# Side-chain swaps in a minibinder against a bacterial response regulator

The target, a response regulator transcription factor from Methylomicrobium lacus (possibly one domain of it): MDNECIVFLVDDNEVIRDSLSLSLRLAGFTIETYASGPDFLNAYGEYRPGCLLIDLHMPRMNGLEVQQELNRRNIQMPIIFMTGYGTAQDATASLKAGAVDFLIKPISGSILYARIHDALSQVCPTHTVPARRLQRK

The starting minibinder, 86 residues long: SSSRYNFSPEVEEVVKELFKLLKKAVEEGEIDEEGAIRKAEELKKYKNEDAIEIVLDILRVISHYSSNEELKKLIRKLAKILREAQ

The two are predicted to dock like this:
């Protein structure tokens, strides 16, 4: 069984979720998508190495609250926040809680892929980047 | 308290329909050129820069990774239409 690292995408906006999911799959990432923080947290059971790509501003449970719950569970996962609307205070809070990155939407695909590769390399020694070597066409 | 994106329901619907057509082309090889062009022209009329940029990004990704020349040709047509709104 491949010990493949997963990109967990959490965003309540269906357009953003669908477009990023398609983009990341085409780039060679293994991805799971969730429309809400509670859905992600309920589905995340046993340890599965990966990184969390999560929208900061969501109804009912925002991305910082998801980060806090993961911290409470002692789950060590790189977290990249995405936001269409963020403040220095939001960025500071996320970094103090252990987020590895904070990105403003819309995010260029090349920037996003590089940040995900960096995050995965921190937790996934078997992570490969085959699509990167084939991107020049 | 929602994200910065300000997609009207009409813009969101057009983008979703266009992505549905693009997914069929990528995953099933089913290319509906006329439908995709119509949706790109509809999206252009709304002049929603965020929606257009999201679609342009996915078009670039599909063109980069696809070996399907008919799809790449369509992608170039769609990108041209949407860049006219920028």
């Amino acid at each position: 069984m491949d010990n493949e690292c997963i990109v967990f995408l959490v965003d309540d906006n269906e357009v953003i979720r669908d477009s990023l999911s398609l983009s990341l799959r085409l780039a060679g990432f293994t991805i799971e998508t969730y429309a809400s923080g509670p859905d992600f947290l309920n589905a995340y059971g046993e340890y599965r190495p990966g990184c969390l790509l999560i929208d900061l501003h969501m109804p009912r449970m925002n991305g910082l609250e998801v980060q806090q719950e993961l911290n409470r569970r002692n789950i060590q996962m790189p977290i990249i926040f995405m936001t269409g609307y963020g403040t220095a205070q939001d960025a500071t809070a996320s970094l103090k809680a252990g987020a590895v990155d904070f990105l403003i939407k819309p995010i260029s695909g090349s920037i996003l892929y590089a940040r995900i590769h960096d995050a995965l390399s921190q937790v996934c020694p078997t992570h490969t980047v085959p699509a990167r070597r084939l991107q020049r066409k | 308290s929602s994200s910065r994106y300000n997609f009207s329901p009409e813009v969101e619907e057009v983008v979703k329909e266009l992505f549905k057509l693009l997914k069929k082309a990528v995953e099933e090889g089913e290319i509906d050129e006329e439908g995709a062009i119509r949706k790109a022209e509809e999206l252009k009329k709304y002049k929603n820069e965020d929606a257009i940029e999201i679609v342009l990004d996915i078009l670039r990704v599909i063109s980069h990774y696809s070996s399907n020349e008919e799809l790449k040709k369509l992608i170039r047509k769609l990108a041209k239409i949407l860049r006219e709104a920028q």

The site centered on a helical stretch of the target from Glu14 to Ala27, covered by the binder's helices 1 and 3. The binder's N-terminal loop reached toward target Tyr85, Lys105 and Pro106.

Nothing was tested at the bench: all structures and binding effects are a model's predictions. Each mutant was made from the best design so far, called the template, and compared with it. Swapped residues always belong to the binder.

## The N-terminal loop and the interface rim

The first mutant combined Ser3→Lys, Arg60→Leu and His64→Leu. Ser3 and His64 had no stable contact with the target, and Arg60 only grazed target Gly109. Computed binding went down. The mutant could not be placed reliably on the target, and no single swap could be blamed.

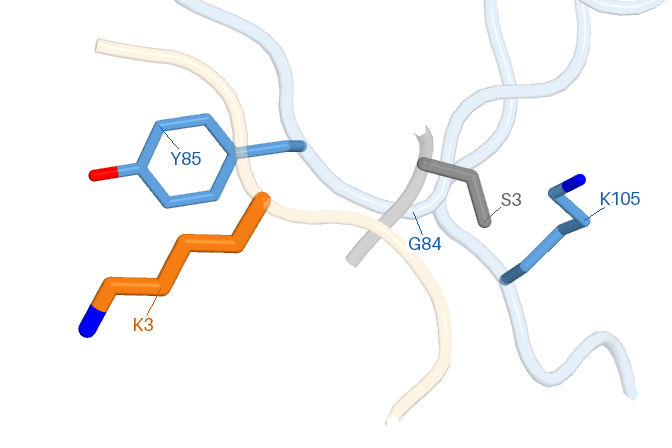
Ser3→Lys, overlaid on the template's pose near target Gly84, Tyr85 and Lys105, with the old side chain gray, the new one orange and target residues blue. The close-ups each come from a single predicted structure, whose polar contacts are dashed; the text counts only contacts that most of the models share.

Arg4→Ser came with Val26→Met. Arg4 had rested against target Tyr85, while Val26 brushed target Leu26. The pair ranked about level with the template, which was kept. The mutant's pose was uncertain, so this was only weak evidence that both positions tolerated change.

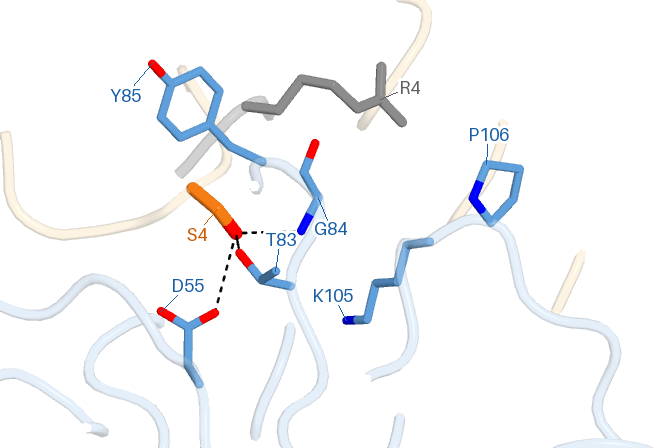
Arg4→Ser near target Gly84, Tyr85, Lys105 and Pro106.

Arg60→His, on its own, altered the helix 3 residue that skimmed target Gly109. Computed binding held steady, and the template stayed. His60 made no lasting target contact, suggesting that the arginine had contributed little.

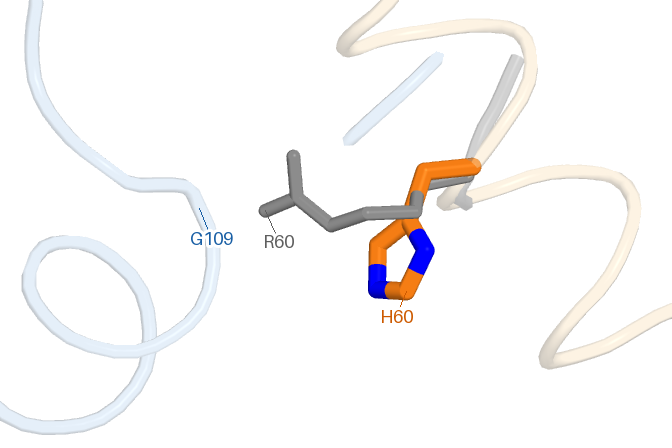
Arg60→His beside target Gly109.

## The contact helices and their adjoining loops

Ile58→Leu rearranged a helix 3 side chain that lay against target Ser23. This mutant ranked better and became the template. Leu58 packed against target Leu22. Leucine branches farther from the backbone than isoleucine, which probably helped it reach this nonpolar partner, and it also suits a helix better.

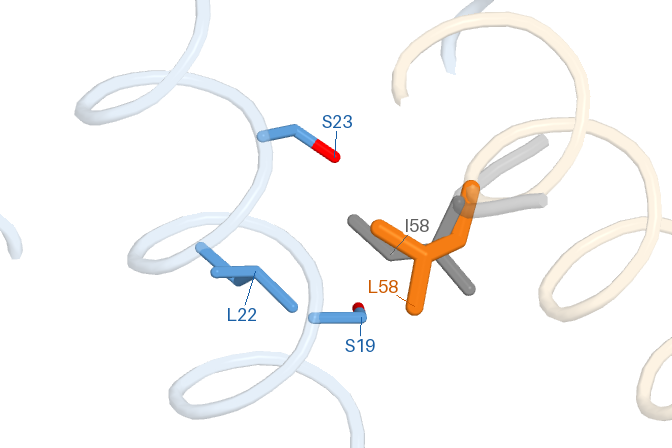
Ile58→Leu among target Ser19, Leu22 and Ser23.

In helix 1, Lys16→His replaced a residue that touched target Glu14 and Val15 and formed a salt bridge with the glutamate. Computed binding fell. His16 still met Glu14, but the salt bridge and the Val15 contact were gone. Shorter and mostly uncharged, histidine likely could not match lysine's nonpolar stem and positive tip.

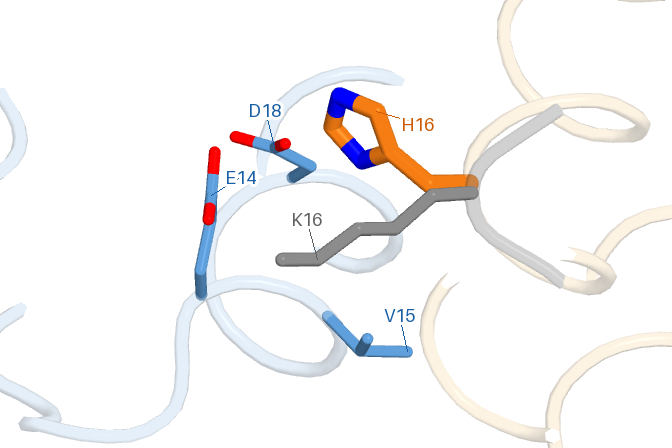
Lys16→His near target Glu14, Val15 and Asp18.

Phe7→Asp changed a loop residue that leaned on target Val15. The mutant ranked worse and had no dependable pose. A carboxylate prefers water or polar partners, so it was probably a poor substitute for a ring covering valine.

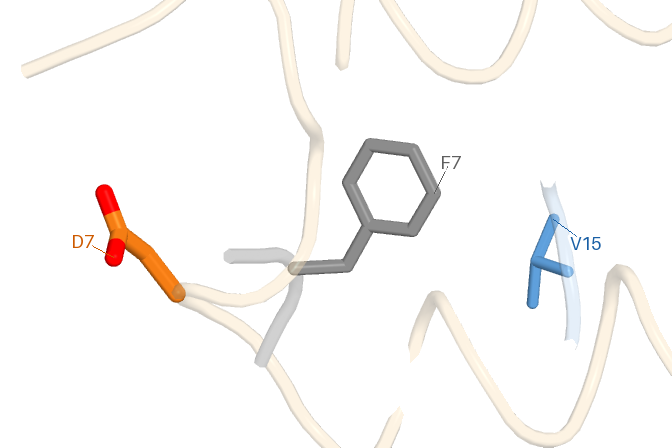
Phe7→Asp, overlaid on the template's pose beside target Val15.

Tyr5→Val, Lys16→Tyr and Val26→Ile were made together. Tyr5 had nestled against target Ile16, Lys105 and Pro106; Lys16 held its salt bridge to target Glu14; and Val26 touched target Leu26. Computed binding dropped sharply, and no trustworthy pose emerged. Removing both a well-packed ring and a charge pair was a plausible cause, though the three effects could not be separated.

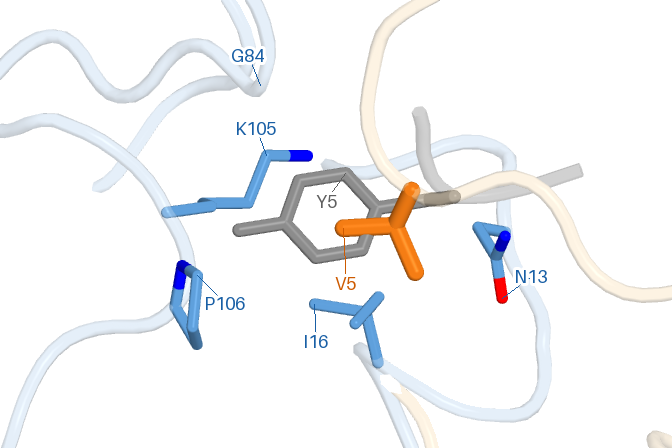
Tyr5→Val, overlaid on the template's pose near target Ile16, Lys105 and Pro106.

Another mutant paired Gly29→Glu with Tyr65→Glu. Gly29 sat in a loop without a steady target partner. Tyr65 packed against target Leu26, Ala27, Tyr113 and Arg132, and its backbone hydrogen-bonded to that of target Leu134. The mutant ranked below the template, with its placement unresolved. A charge may have suited the largely nonpolar patch under position 65 poorly, but losing the flexible glycine could also have mattered.

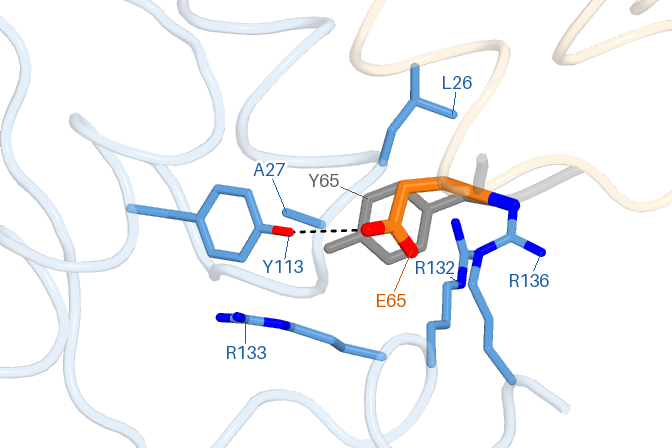
Tyr65→Glu near target Leu26, Ala27, Tyr113 and Arg132.

## Along helix 3

Asp57→Met put a long nonpolar side chain where aspartate had just reached target Ile107. Computed binding went down, and the model settled on no clear pose. The old contact was too faint to explain this, although the position may prefer something short and polar.

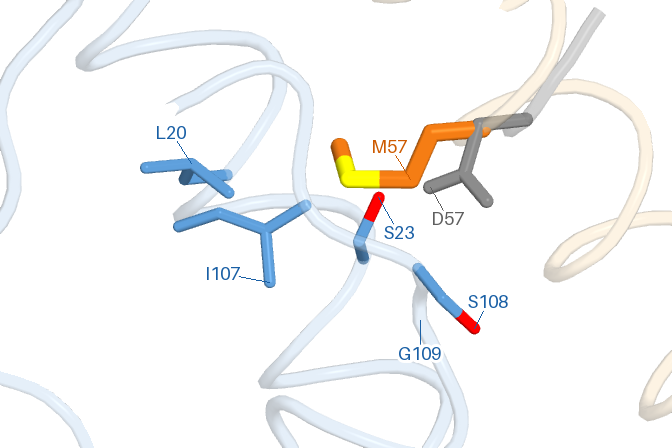
Asp57→Met near target Leu20, Ser23 and Ile107.

Val61→Ala trimmed a side chain in contact with target Ser23, Leu26 and Tyr113. Computed binding went up, and the swap was carried forward. Ala61 retained only the Ser23 contact, so added packing was not the explanation. Alanine may have relieved crowding or stabilized the helix.

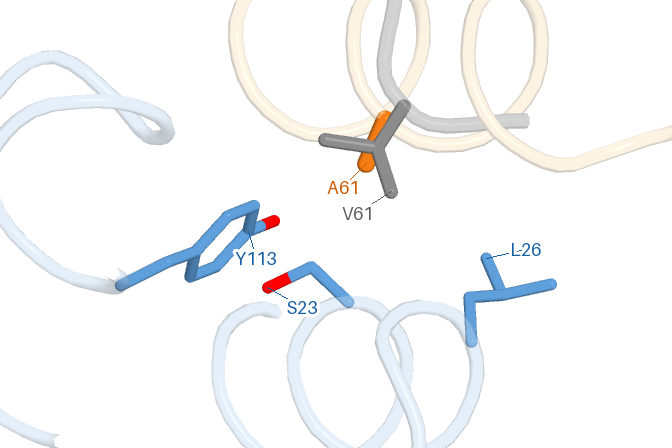
Val61→Ala facing target Ser23, Leu26 and Tyr113.

Tyr65→Phe removed the hydroxyl from a ring that now lay on target Leu26, Ala27 and Tyr113. The mutant ranked better and took over as the template. Phe65 kept those partners, although a distant hydrogen bond between binder Ser1 and target Asp12 disappeared. The patch apparently needed the ring, and the hydroxyl may have been costly to draw out of water.

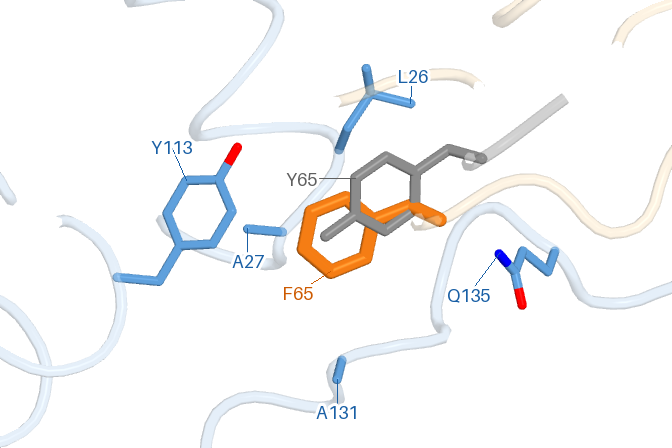
Tyr65→Phe against target Leu26, Ala27 and Tyr113.

Ile54→Thr placed a smaller, more polar residue where isoleucine had covered target Val15 and Ile16. It ranked far worse. Thr54 only skimmed these two and target Ser19, and a new contact between binder Glu12 and target Val15 did not compensate. Close nonpolar packing here appeared to be central to the interface.

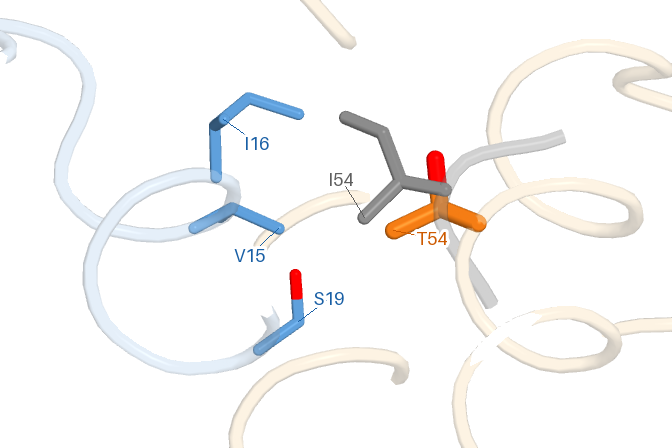
Ile54→Thr near target Val15, Ile16 and Ser19.

Phe65→Val exchanged the ring on target Leu26, Ala27 and Tyr113 for a small branched group. Computed binding fell steeply, leaving no reliable pose. Valine was probably too short to span the patch.

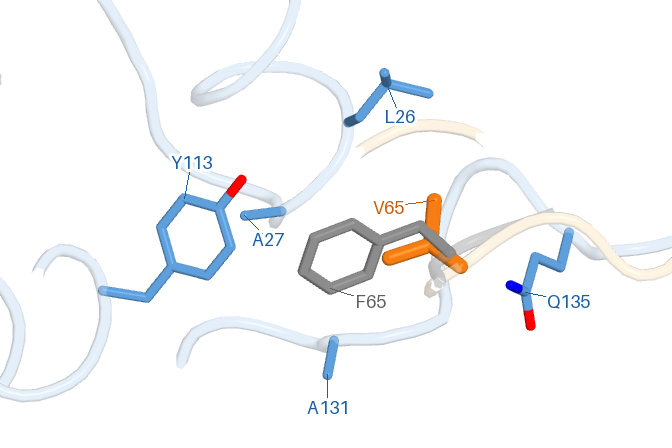
Phe65→Val, overlaid on the template's pose near target Leu26, Ala27 and Tyr113.

Phe65→Ile set a somewhat larger aliphatic group in place of the same ring and its contacts. This mutant ranked far below the template, and its position was also uncertain. Being nonpolar was evidently not enough. With tyrosine workable and phenylalanine better, the patch seemed to call for a broad aromatic face.

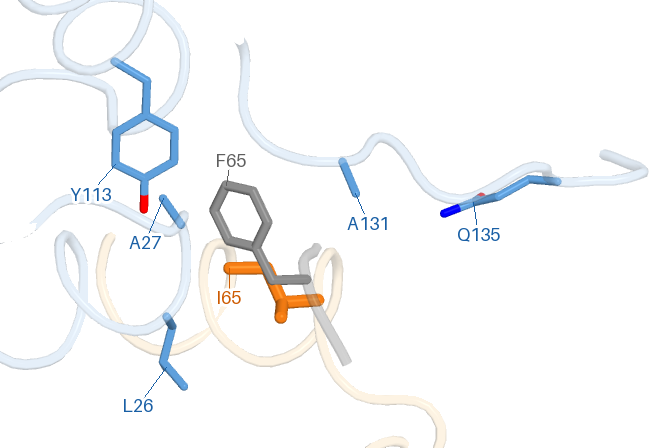
Phe65→Ile near target Leu26, Ala27 and Tyr113.

## The N-terminal loop, helix 1 and neighbors on helix 3

Ser3→Pro was combined with Val26→Ala. Ser3 had no regular target partner, and Val26 lay against target Leu26. Computed binding rose, and both swaps entered the template. Pro3 made no steady contact either, while Ala26 stayed on target Leu26. Elsewhere, binder Ser2 met target Gly84 and binder Glu27 met target Leu22, although binder Lys23 came near the similarly charged target Arg25. Proline may have stiffened the loop, or alanine may have let helix 1 settle closer; neither was tested alone.

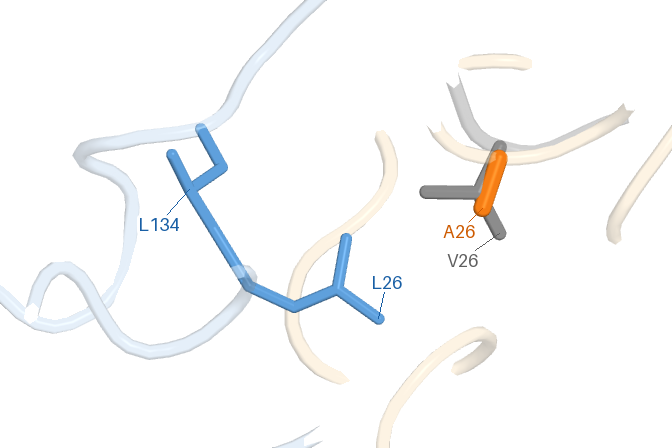
Val26→Ala near target Leu26 and Leu134.

Arg4→Pro and His64→Glu followed as a pair. Arg4 had lightly touched target Gly84, Lys105 and Pro106, and His64 had no consistent contact. The mutant ranked much worse. Pro4 packed on target Gly84, while Glu64 just reached target Tyr113. Binder Pro3 gained contact with target Tyr85, and binder Glu12 and Lys16 with target Val15, but Ala26 left target Leu26. These contacts did not account for so large a loss. Consecutive prolines may have constrained the loop too much.

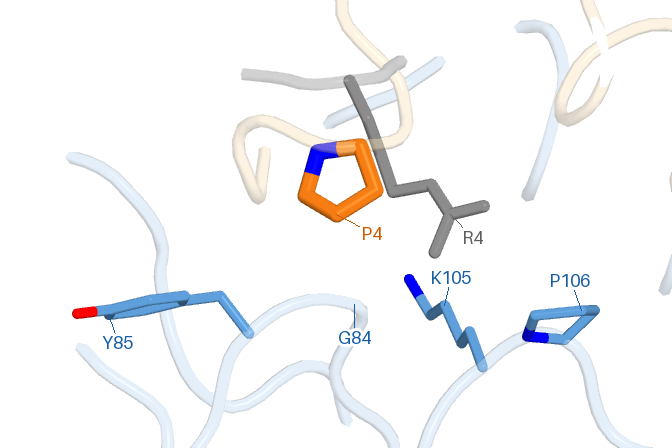
Arg4→Pro near target Gly84, Tyr85, Lys105 and Pro106.

One mutant carried Phe19→Ile, Asp57→Asn and His64→Glu. Phe19 had covered target Val15, Asp18 and Ser19; Asp57 grazed target Pro106; and His64 still lacked a partner. The combination ranked better and became the template.

Ile19 kept target Val15 and Asp18, Asn57 brushed target Ser23, Pro106 and Ile107, and Glu64 formed a salt bridge with target Arg136. Binder Arg4 and Tyr5 both packed against target Gly84, and Arg4 hydrogen-bonded to the backbone of target Lys105. Binder Glu12 also no longer sat close to the negative target Glu14. The improved charge pairing probably helped, but no swap could take sole credit. Since Glu64 appeared here too, suspicion for the preceding loss shifted toward Pro4.

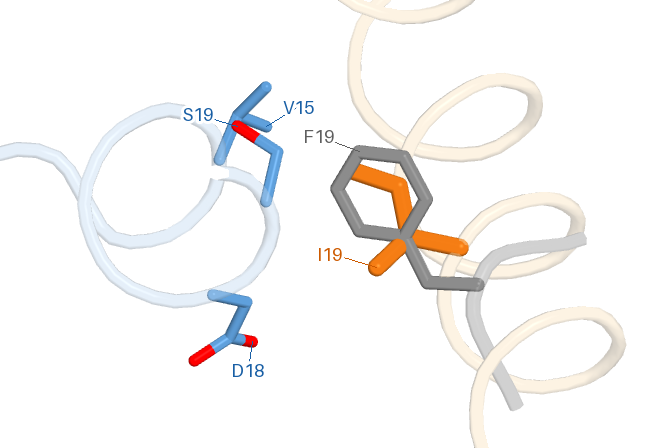
Phe19→Ile against target Val15, Asp18 and Ser19.

Leu22→Asp introduced a charge into helix 1, where the binder's leucine had only glanced the target's own Leu22. Computed binding plunged, and the pose became unreliable. So light a contact could not explain the drop. The leucine may have supported the binder's fold, a role poorly suited to a charged residue that disfavors helices.

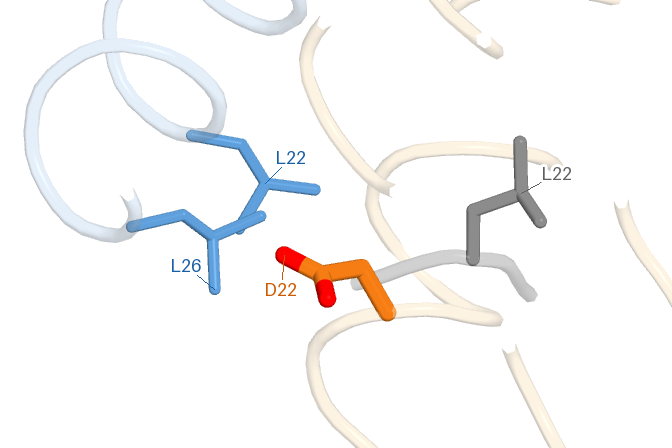
Leu22→Asp, overlaid on the template's pose near target Leu22 and Leu26.

Leu22→Tyr was tried with Glu53→Arg and Ile54→Phe. Binder Leu22 had grazed target Leu22, Glu53 rested on target Pro106, and Ile54 covered target Val15 and Ile16. The mutant ranked worse. Tyr22 remained a marginal contact, Arg53 had no steady partner, and Phe54 packed on target Val15 and Ser19 instead of Ile16.

Binder Arg4 gained salt bridges to target Asp11 and Asp55, but lost its hydrogen bond to target Lys105 and neared that residue's positive charge. Binder Ser1 and Ser2 lost their holds on target His57 and Gly84. Poorer packing and a shifted loop may have outweighed the new salt bridges, though no swap was isolated.

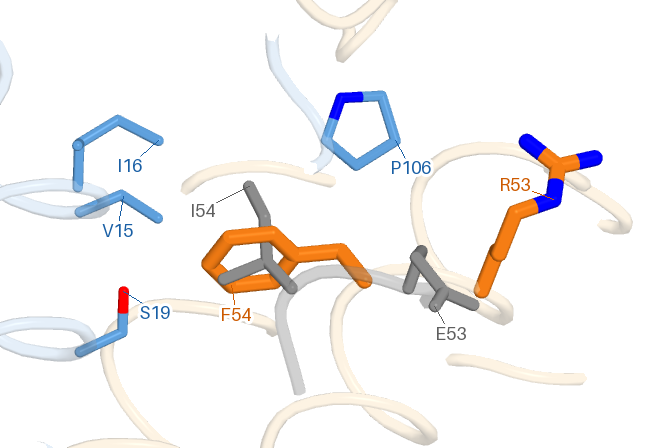
Ile54→Phe and Glu53→Arg near target Val15, Ile16, Ser19 and Pro106.

## What the target asks of a binder

The best design carried Ser3→Pro, Phe19→Ile, Val26→Ala, Asp57→Asn, Ile58→Leu, Val61→Ala, His64→Glu and Tyr65→Phe. It ranked far better than the starting binder, and its interface was predicted with confidence.

Its sequence: SSPRYNFSPEVEEVVKELIKLLKKAAEEGEIDEEGAIRKAEELKKYKNEDAIEIVLNLLRAISEFSSNEELKKLIRKLAKILREAQ

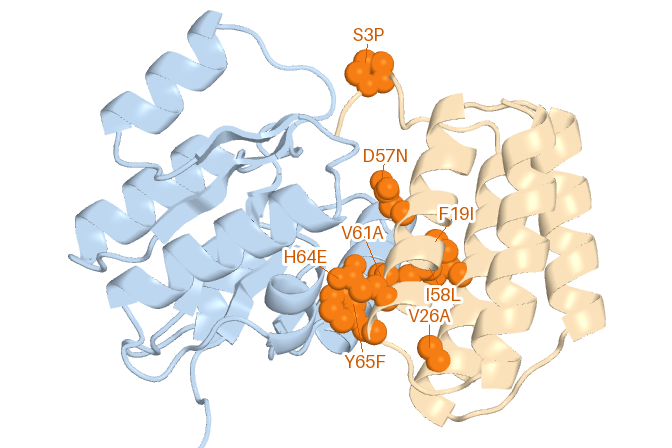
The final complex, with the target pale blue, the binder pale orange and side chains that differ from the start as orange spheres.

The predictions favored a row of well-fitted nonpolar side chains on binder helix 3: isoleucine at 54 over target Val15 and Ile16, leucine at 58 against target Ser19 and Leu22, a small alanine at 61 opposite target Ser23, and phenylalanine at 65 across target Leu26, Ala27 and Tyr113.

Around that row, they favored keeping binder Lys16 paired with target Glu14, Phe7 in the loop and Leu22 in helix 1. Binder Arg4 and Tyr5 held the loop against target Gly84 and Lys105, though their individual worth was untested. Binder Pro3, Ile19, Ala26, Asn57 and Glu64, the last paired with target Arg136, were supported only in combinations.

The predictions argued most strongly against threonine at binder position 54, valine or isoleucine at 65, aspartate at 22 and, less certainly, proline at 4. They also disfavored aspartate at 7, histidine at 16 and methionine at 57. Overall, they favored side chains shaped to each nonpolar patch, with complementary charges at the edges.